A tryptophan sits in a loop just ahead of the paired cysteines of our target, a thioredoxin family protein from Mycoplasma sp. Ms02, and offers its broad ring to an antibody Fv. All structures and binding outcomes here are computational estimates, and none has been measured.

Target, possibly one domain of the protein: MIKEANEINVDVELSTGRKVLVFYANWCGNCNMYKPVLEEYSAKSGVDVIRANIDTEKELVKQFEVQSIPATFIFENGRRVKNFLGYKPLSELETLNPVEACDICNLAIECYCKQC

Starting Fv: VH: QVQLTESGPGLVAPSQSLSITCTVSGFSLTDDDVHWVRQPPGKGLEWLVVILYIGMKVYNSALKSRLSISKDNSKSQVFLKMNSLQTDDTAMYYCAREMDMDYWGQGTTLTVSS VL: DIELTQSPATLSVTPGDSVSLSCRASQSIEEVLHWYQQKSHESPRLLIKYASELESGIPSRFSGSGSGTDFTLSINSVETEDFGMYFCQQGFNAPLTFGGGTKLEIK

Folding the sequences together gives this model.
Amino acid sequence: MIKEANEINVDVELSTGRKVLVFYANWCGNCNMYKPVLEEYSAKSGVDVIRANIDTEKELVKQFEVQSIPATFIFENGRRVKNFLGYKPLSELETLNPVEACDICNLAIECYCKQC
Amino acid sequence: QVQLTESGPGLVAPSQSLSITCTVSGFSLTDDDVHWVRQPPGKGLEWLVVILYIGMKVYNSALKSRLSISKDNSKSQVFLKMNSLQTDDTAMYYCAREMDMDYWGQGTTLTVSS
Amino acid sequence: DIELTQSPATLSVTPGDSVSLSCRASQSIEEVLHWYQQKSHESPRLLIKYASELESGIPSRFSGSGSGTDFTLSINSVETEDFGMYFCQQGFNAPLTFGGGTKLEIK
């Protein structure tokens, strides 16, 4: 299922399990093509997708340092494990299966979590 | 108070380039988007381009090859350049704030004539 | 590109009449439709945003309705200051586009 994020709910929505946060705008063509793909991904995988509108959630945009849309952030149990820009097809999203949070996000830059 | 003010050359010869500036006050270019829109004499409105508060630029594809937008956040200025001007580029050029274009400048007239 | 078709092209009315202006989109734009007034020699002025939200400082005789493809701007009891051009604009998808306008004029 897809939910809309704001500064109030975002921390709770991202706190448990695998979550996908996507920054978008209504006028963004690539974002509009991405939405049905994200809906299908969420339905098939059971992973919640949370969206933040850059025109209304400007504080979140600054917090995540978003410079282009669509922008996708992958969370595992409240930890950001990956991010990327642009549209992704369903087959590519499905290769982003859950990965256990990397303990070395607290230890070393050589962690394969990449976005710790 | 929110204000936008356009400035430009007024008269330009065909095949030359237009450079016009939108100077803003009452808001920061790091908080709000700025659009350029033009209106030929006695005609409707044509959207040209927006520069977003995050710096992303979105051009009208029909004009993209001739348009360039930039901004200087510290000077509160947005700059539009249009190359290869023709007589049908003659219009009033406006800048406007945000996606719902809630504030507009007074416009600057461009006449393209030999 | 999303085309906006405004009708009628011209409305001739007497002050005190109530009128409706139509804007039709070539595909669904949800509610992302804005209405502007432009008087002679002036910049456009935002009246209604997101189909139905009255902009601050605009008289309550203006209202907007619609979603999807069919939108209406209504003016209840037209005043002499309301004569001029009215444009709709979609913000749903780039390029952003404007309708051709409706001229509201005195009968």

Numbering runs sequentially along each chain. H: and L: mark the antibody's heavy and light chains, and unprefixed residues belong to the target.

That tryptophan, W27, initially lies against H:L52, H:V58 and H:M99 and makes backbone hydrogen bonds with L:F92 and L:A94. On a nearby helix, K58 forms salt bridges with H:D32 and H:E98, and K62 forms one with H:D31. H:Y53 rests against K58 and V61 while hydrogen bonding to the backbone of I54. H:I54 and H:M56 reach the loop carrying Q67 and I69.

Here's the takeaway for H:D31W/H:V58E/L:N93H: predicted binding improves. In CDR-H1, H:W31 gives up the salt bridge to K62 but keeps the backbone hydrogen bond to K58, and its ring lies across K58, E59 and K62. H:T30 gains a backbone hydrogen bond to K62. Lysines have long hydrocarbon stems, so covering them may be worth more than an exposed ion pair. H:E58 meets W27 as the valine did, and L:H93 remains peripheral. All three substitutions enter the incumbent, our best design so far.

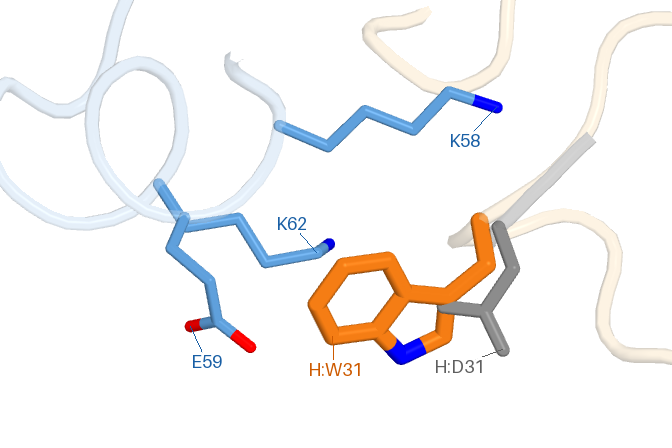
H:D31W beside K58, E59 and K62, with the old side chain gray, the new one orange and target residues blue. The close-ups each come from a single predicted structure, whose polar contacts are dashed; only those that persist from model to model count as bonds in the text.

For L:G91W/L:F92H, the computed call is better. In CDR-L3, L:W91 sets a ring against W27, which the glycine only grazed. L:H92 loses the phenylalanine's contact with N26 and its backbone bond to W27, while H:M99 shifts from W27 to D55. The new aromatic contact plausibly outweighs those losses, and both substitutions carry forward.

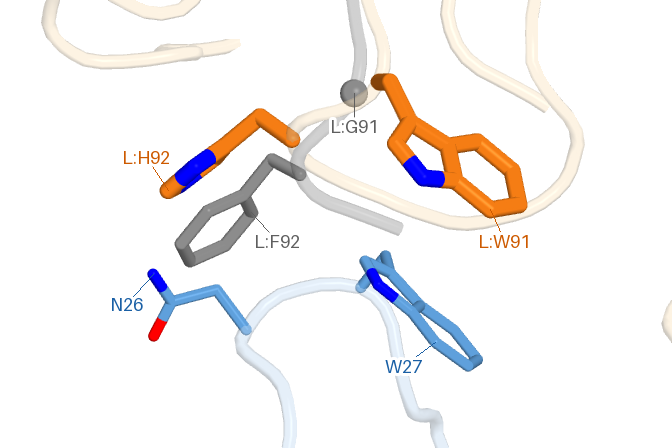
L:G91W and L:F92H with N26 and W27.

Here H:L52F/H:Y53H lowers predicted binding sharply. The complex cannot be modelled with confidence, so only the old CDR-H2 contacts guide us. Phenylalanine may crowd W27 where leucine fitted, and histidine may be too short to span K58 and V61 while reaching the I54 backbone. The incumbent stays.

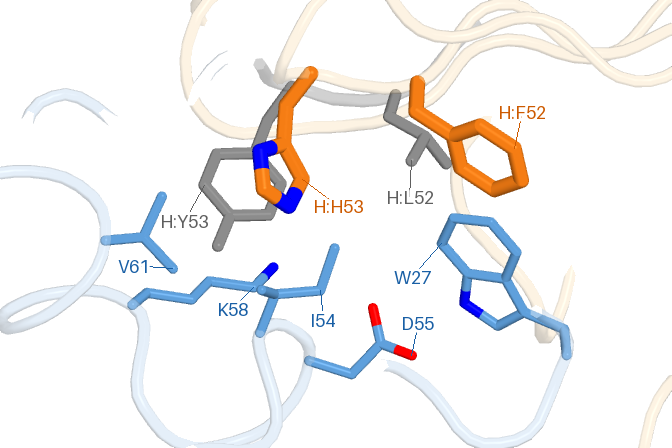
H:L52F and H:Y53H with W27, I54, D55, K58 and V61.

In the H:W31E/L:W91M/L:H93F variant, modelled recognition of the target is poorer. H:E31 keeps the backbone bond to K58 but no longer covers the helix, and the H:T30 bond disappears. L:M91 only brushes N26 and W27, and L:F93 remains marginal. H:M99 returns to W27, apparently too little compensation for losing both tryptophans. Nothing is kept.

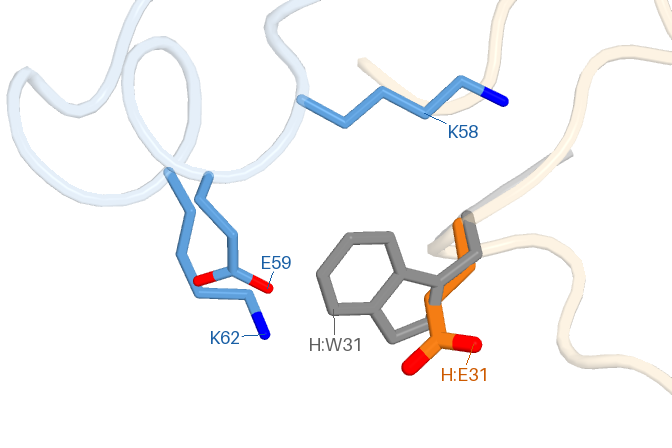
H:W31E with K58, E59 and K62.

For H:Y53D/H:I54K/L:A94L, binding probably deteriorates severely, with no reliable placement of the antibody. Charges replace the tyrosine against K58 and V61 and the isoleucine that, in the incumbent, touches V66 and Q67. Burying them there could be costly, and leucine adds bulk where L:A94 bonds to W27 through its backbone. The incumbent stands.

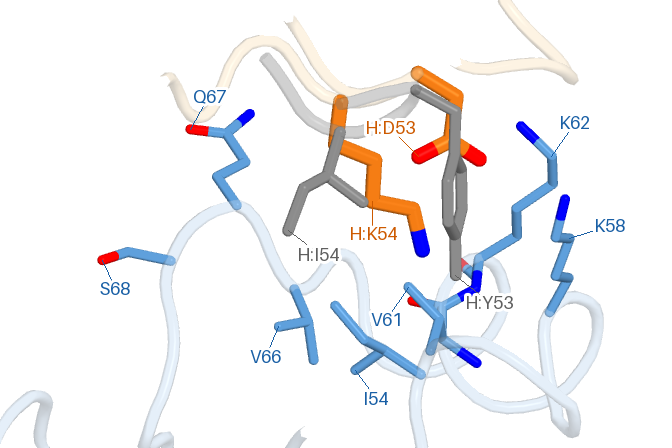
H:Y53D and H:I54K, laid onto the incumbent's pose, with I54, K58, V61, K62, V66, Q67 and S68.

Following H:I54F/H:M99A/L:I29V, predicted binding is enhanced. H:F54 keeps the contacts with V66 and Q67 and extends to I54 and V61, suggesting that its ring fills a hydrophobic patch between helix and loop. In CDR-H3, H:A99 relinquishes the methionine's contact with D55, and CDR-L1 position L:29 has no lasting target contact with either side chain. Phenylalanine is the likeliest contributor, though it is not tested alone. This becomes the incumbent.

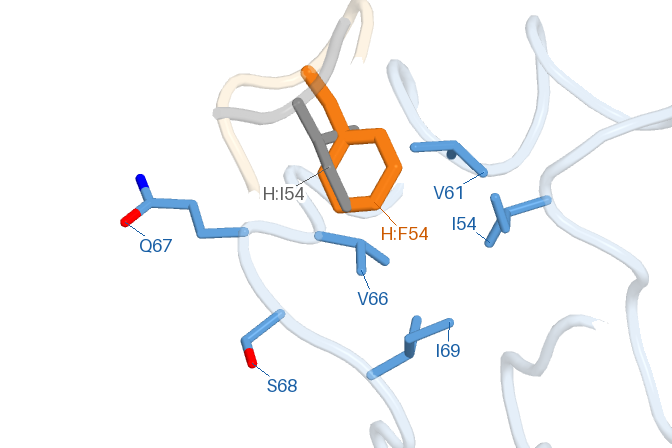
H:I54F with I54, V61, V66, Q67, S68 and I69.

The takeaway for H:Y53G/H:F54L/H:E58D is that predicted binding deteriorates badly. No trustworthy complex emerges. Glycine removes the tyrosine's ring and hydroxyl, leucine offers the hydrophobic patch less surface, and aspartate shortens the side chain beside W27. Any of these could loosen CDR-H2, and none is retained.

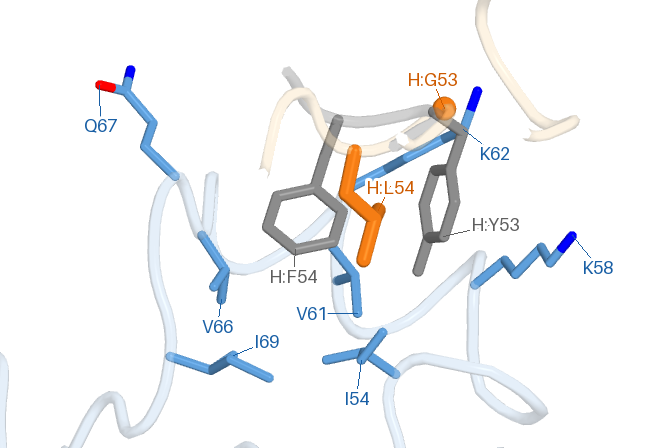
H:Y53G and H:F54L, laid onto the incumbent's pose, with I54, K58, V61, K62, V66, Q67 and I69.

The computed call on H:Y53W/H:F54M/L:W91F is much worse. H:W53 lies against K58, V61 and K62 but loses the hydrogen bond to I54, and H:M54 holds only Q67. The H:T30 bond goes too. L:F91 still meets W27, and L:H92 gains a backbone bond to it, so the damage seems to lie on the heavy-chain side. The incumbent is unchanged.

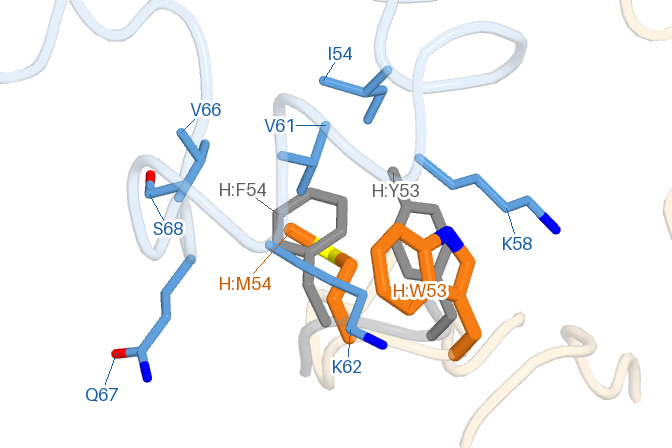
H:Y53W and H:F54M with I54, K58, V61, K62, V66, Q67 and S68.

Here H:D32V/H:D33T lowers expected binding. H:D33 sits close to the like-charged D55, and threonine removes that presumably unfavorable contact. Valine, however, sacrifices the H:D32 salt bridge and scarcely reaches K58. L:H92 picks up N26 and a backbone bond to W27, yet the lost ion pair appears to dominate. Both aspartates stay.

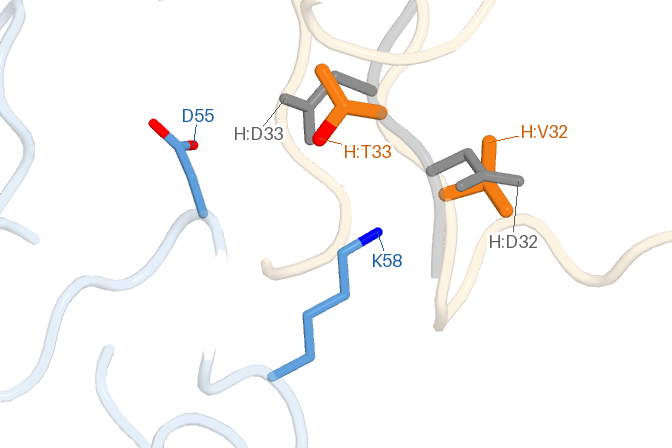
H:D32V and H:D33T with D55 and K58.

In the H:Y53R/H:F54Q/L:H93A variant, predicted recognition is far poorer, and the binding geometry is uncertain. Arginine would bring positive charge near K58 and K62, while glutamine would offer a polar amide to I54, V61 and V66. These seem likelier causes than trimming L:H93, which only skims N26, W27 and N32. We keep the incumbent.

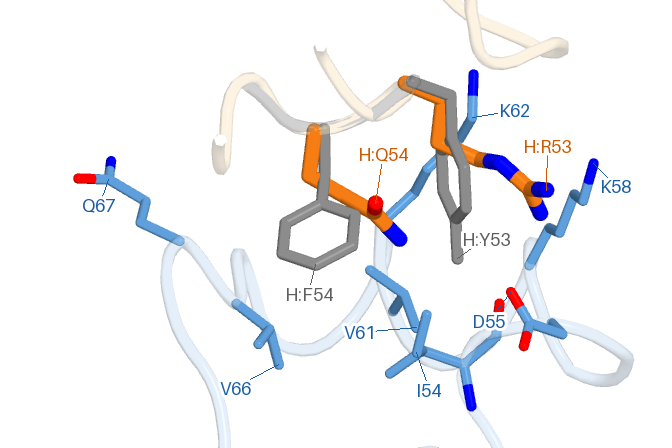
H:Y53R and H:F54Q, laid onto the incumbent's pose, with I54, D55, K58, V61, K62, V66 and Q67.

For H:D32N/H:D33E/H:F54V, binding probably falls steeply, and no convincing arrangement is found. Asparagine cannot form the salt bridge to K58, glutamate keeps a negative charge near D55, and valine is probably too short for the patch that phenylalanine covers. Their effects cannot be separated, and all are dropped.

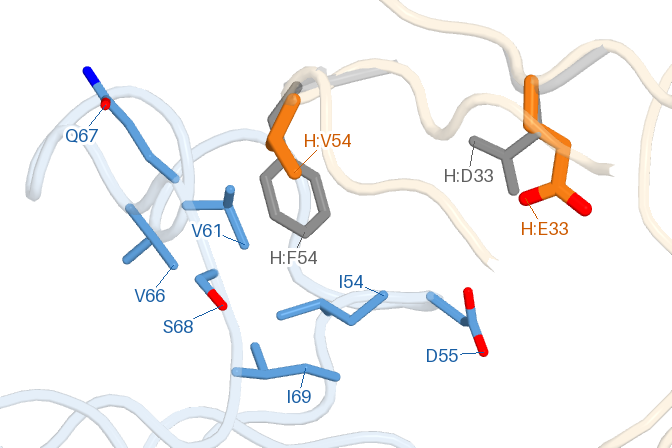
H:D33E and H:F54V, laid onto the incumbent's pose, with I54, D55, V61, V66, Q67, S68 and I69.

Following H:W31Q/H:M56I/L:H93M, modelled binding is greatly reduced. H:I56 touches S68 and I69 just as the methionine does, and L:M93 stays at the fringe. H:Q31 retains the backbone bond to K58, but the ring's contacts with the helix vanish along with the H:T30 bond. That points toward H:31, although the contacts do not fully explain so large a drop. The incumbent remains.

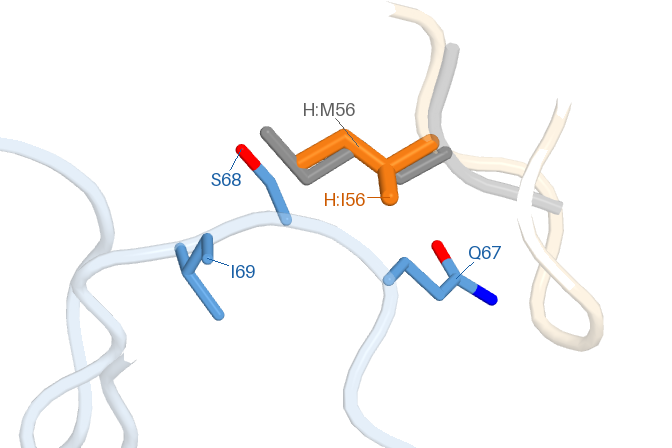
H:M56I with Q67, S68 and I69.

The takeaway for H:Y53I/L:H93K/L:A94D is a large predicted loss of binding, without a dependable model of the complex. Isoleucine has no side-chain group to bond with the I54 backbone, and CDR-L3 acquires charges near W27, where L:A94 makes its backbone bond. Either change could unsettle the interface, and the variant is set aside.

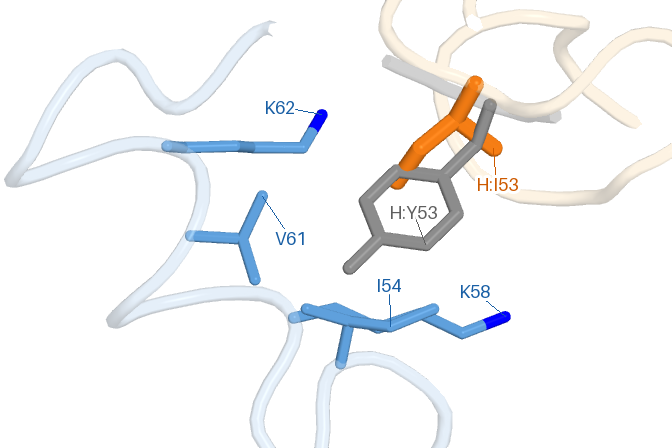
H:Y53I, laid onto the incumbent's pose, with I54, K58, V61 and K62.

For H:W31D/H:F54I/L:H92Y, the computed call is worse. Both heavy-chain positions revert to their starting residues. H:D31 recovers the salt bridge to K62, and L:Y92 makes a backbone bond to W27. But the tryptophan's cover of the helix and the H:T30 bond are lost, and H:I54 meets only Q67. The restored polar contacts seem worth less than the two rings, which the incumbent keeps.

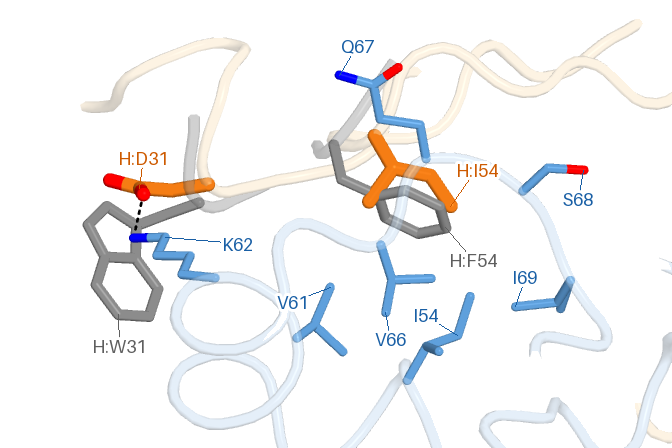
H:W31D and H:F54I with I54, V61, K62, V66, Q67, S68 and I69.

Here H:Y53F/H:F54A/L:W91V lowers predicted binding drastically, leaving the antibody's position unresolved. The variant removes the tyrosine hydroxyl, the ring over the hydrophobic patch and the ring against W27. Weakening these separate footholds together probably leaves too little to anchor the Fv, and nothing carries forward.

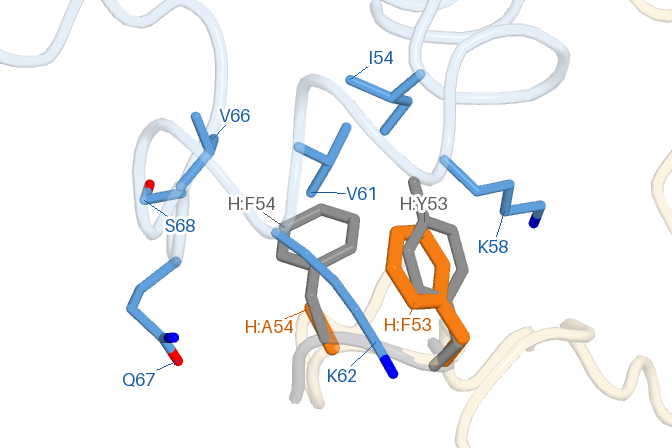
H:Y53F and H:F54A, laid onto the incumbent's pose, with I54, K58, V61, K62, V66, Q67 and S68.

In the H:Y53F/L:W91G variant, expected recognition is much poorer. H:F53 lies against K58, V61 and K62, but without the hydroxyl the bond to I54 is gone. L:G91 only grazes N26 and W27. H:M56 moves against W27, and L:H92 gains N26 and a backbone bond to W27, without rescuing the variant. The hydroxyl looks important, though it shares the blame with the missing tryptophan. The incumbent holds.

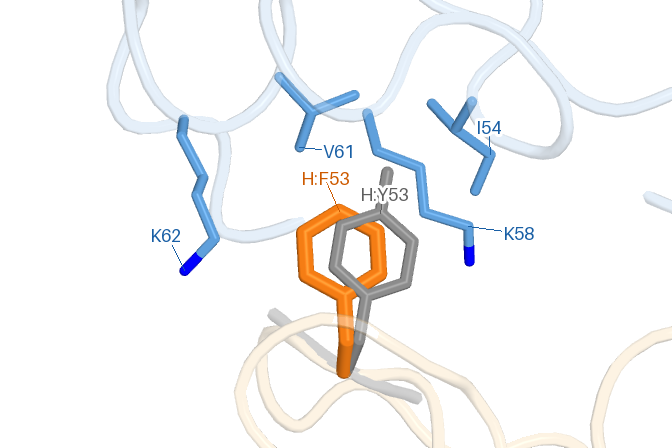
H:Y53F with I54, K58, V61 and K62.

The best design overall therefore carries H:D31W/H:I54F/H:V58E/H:M99A and L:I29V/L:G91W/L:F92H/L:N93H. Its interface is confidently modelled, and its predicted binding is far better than that of the starting Fv.

Final Fv: VH: QVQLTESGPGLVAPSQSLSITCTVSGFSLTWDDVHWVRQPPGKGLEWLVVILYFGMKEYNSALKSRLSISKDNSKSQVFLKMNSLQTDDTAMYYCAREADMDYWGQGTTLTVSS VL: DIELTQSPATLSVTPGDSVSLSCRASQSVEEVLHWYQQKSHESPRLLIKYASELESGIPSRFSGSGSGTDFTLSINSVETEDFGMYFCQQWHHAPLTFGGGTKLEIK

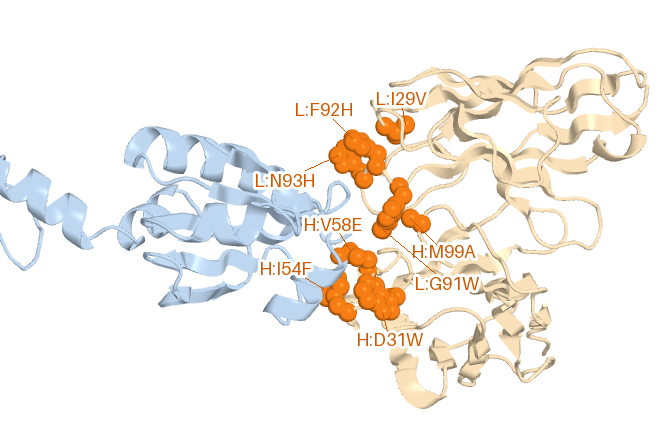
The whole final complex, with the target pale blue, the binder pale orange and side chains that differ from the start as orange spheres.

For this target, the predictions favor aromatic rings over its exposed nonpolar surfaces: tryptophan at H:31 across K58, E59 and K62, phenylalanine at H:54 over I54, V61, V66 and Q67, and tryptophan at L:91 against W27. They also favor tyrosine at H:53, which combines a ring against the helix with a hydrogen bond to the I54 backbone. Every variant replacing it fares far worse in prediction, though it is never changed alone.

Around these rings, the favored design keeps acids at H:32 and H:98 for K58, H:L52 and H:E58 beside W27, a hydrophobic side chain at H:56 for S68 and I69, and the L:A94 backbone bond to W27. The predictions argue against smaller or polar replacements for the rings, against neutralizing H:D32, and against trading the H:31 tryptophan for a salt bridge. Whether relieving the charge of H:D33 near D55 would help by itself remains open.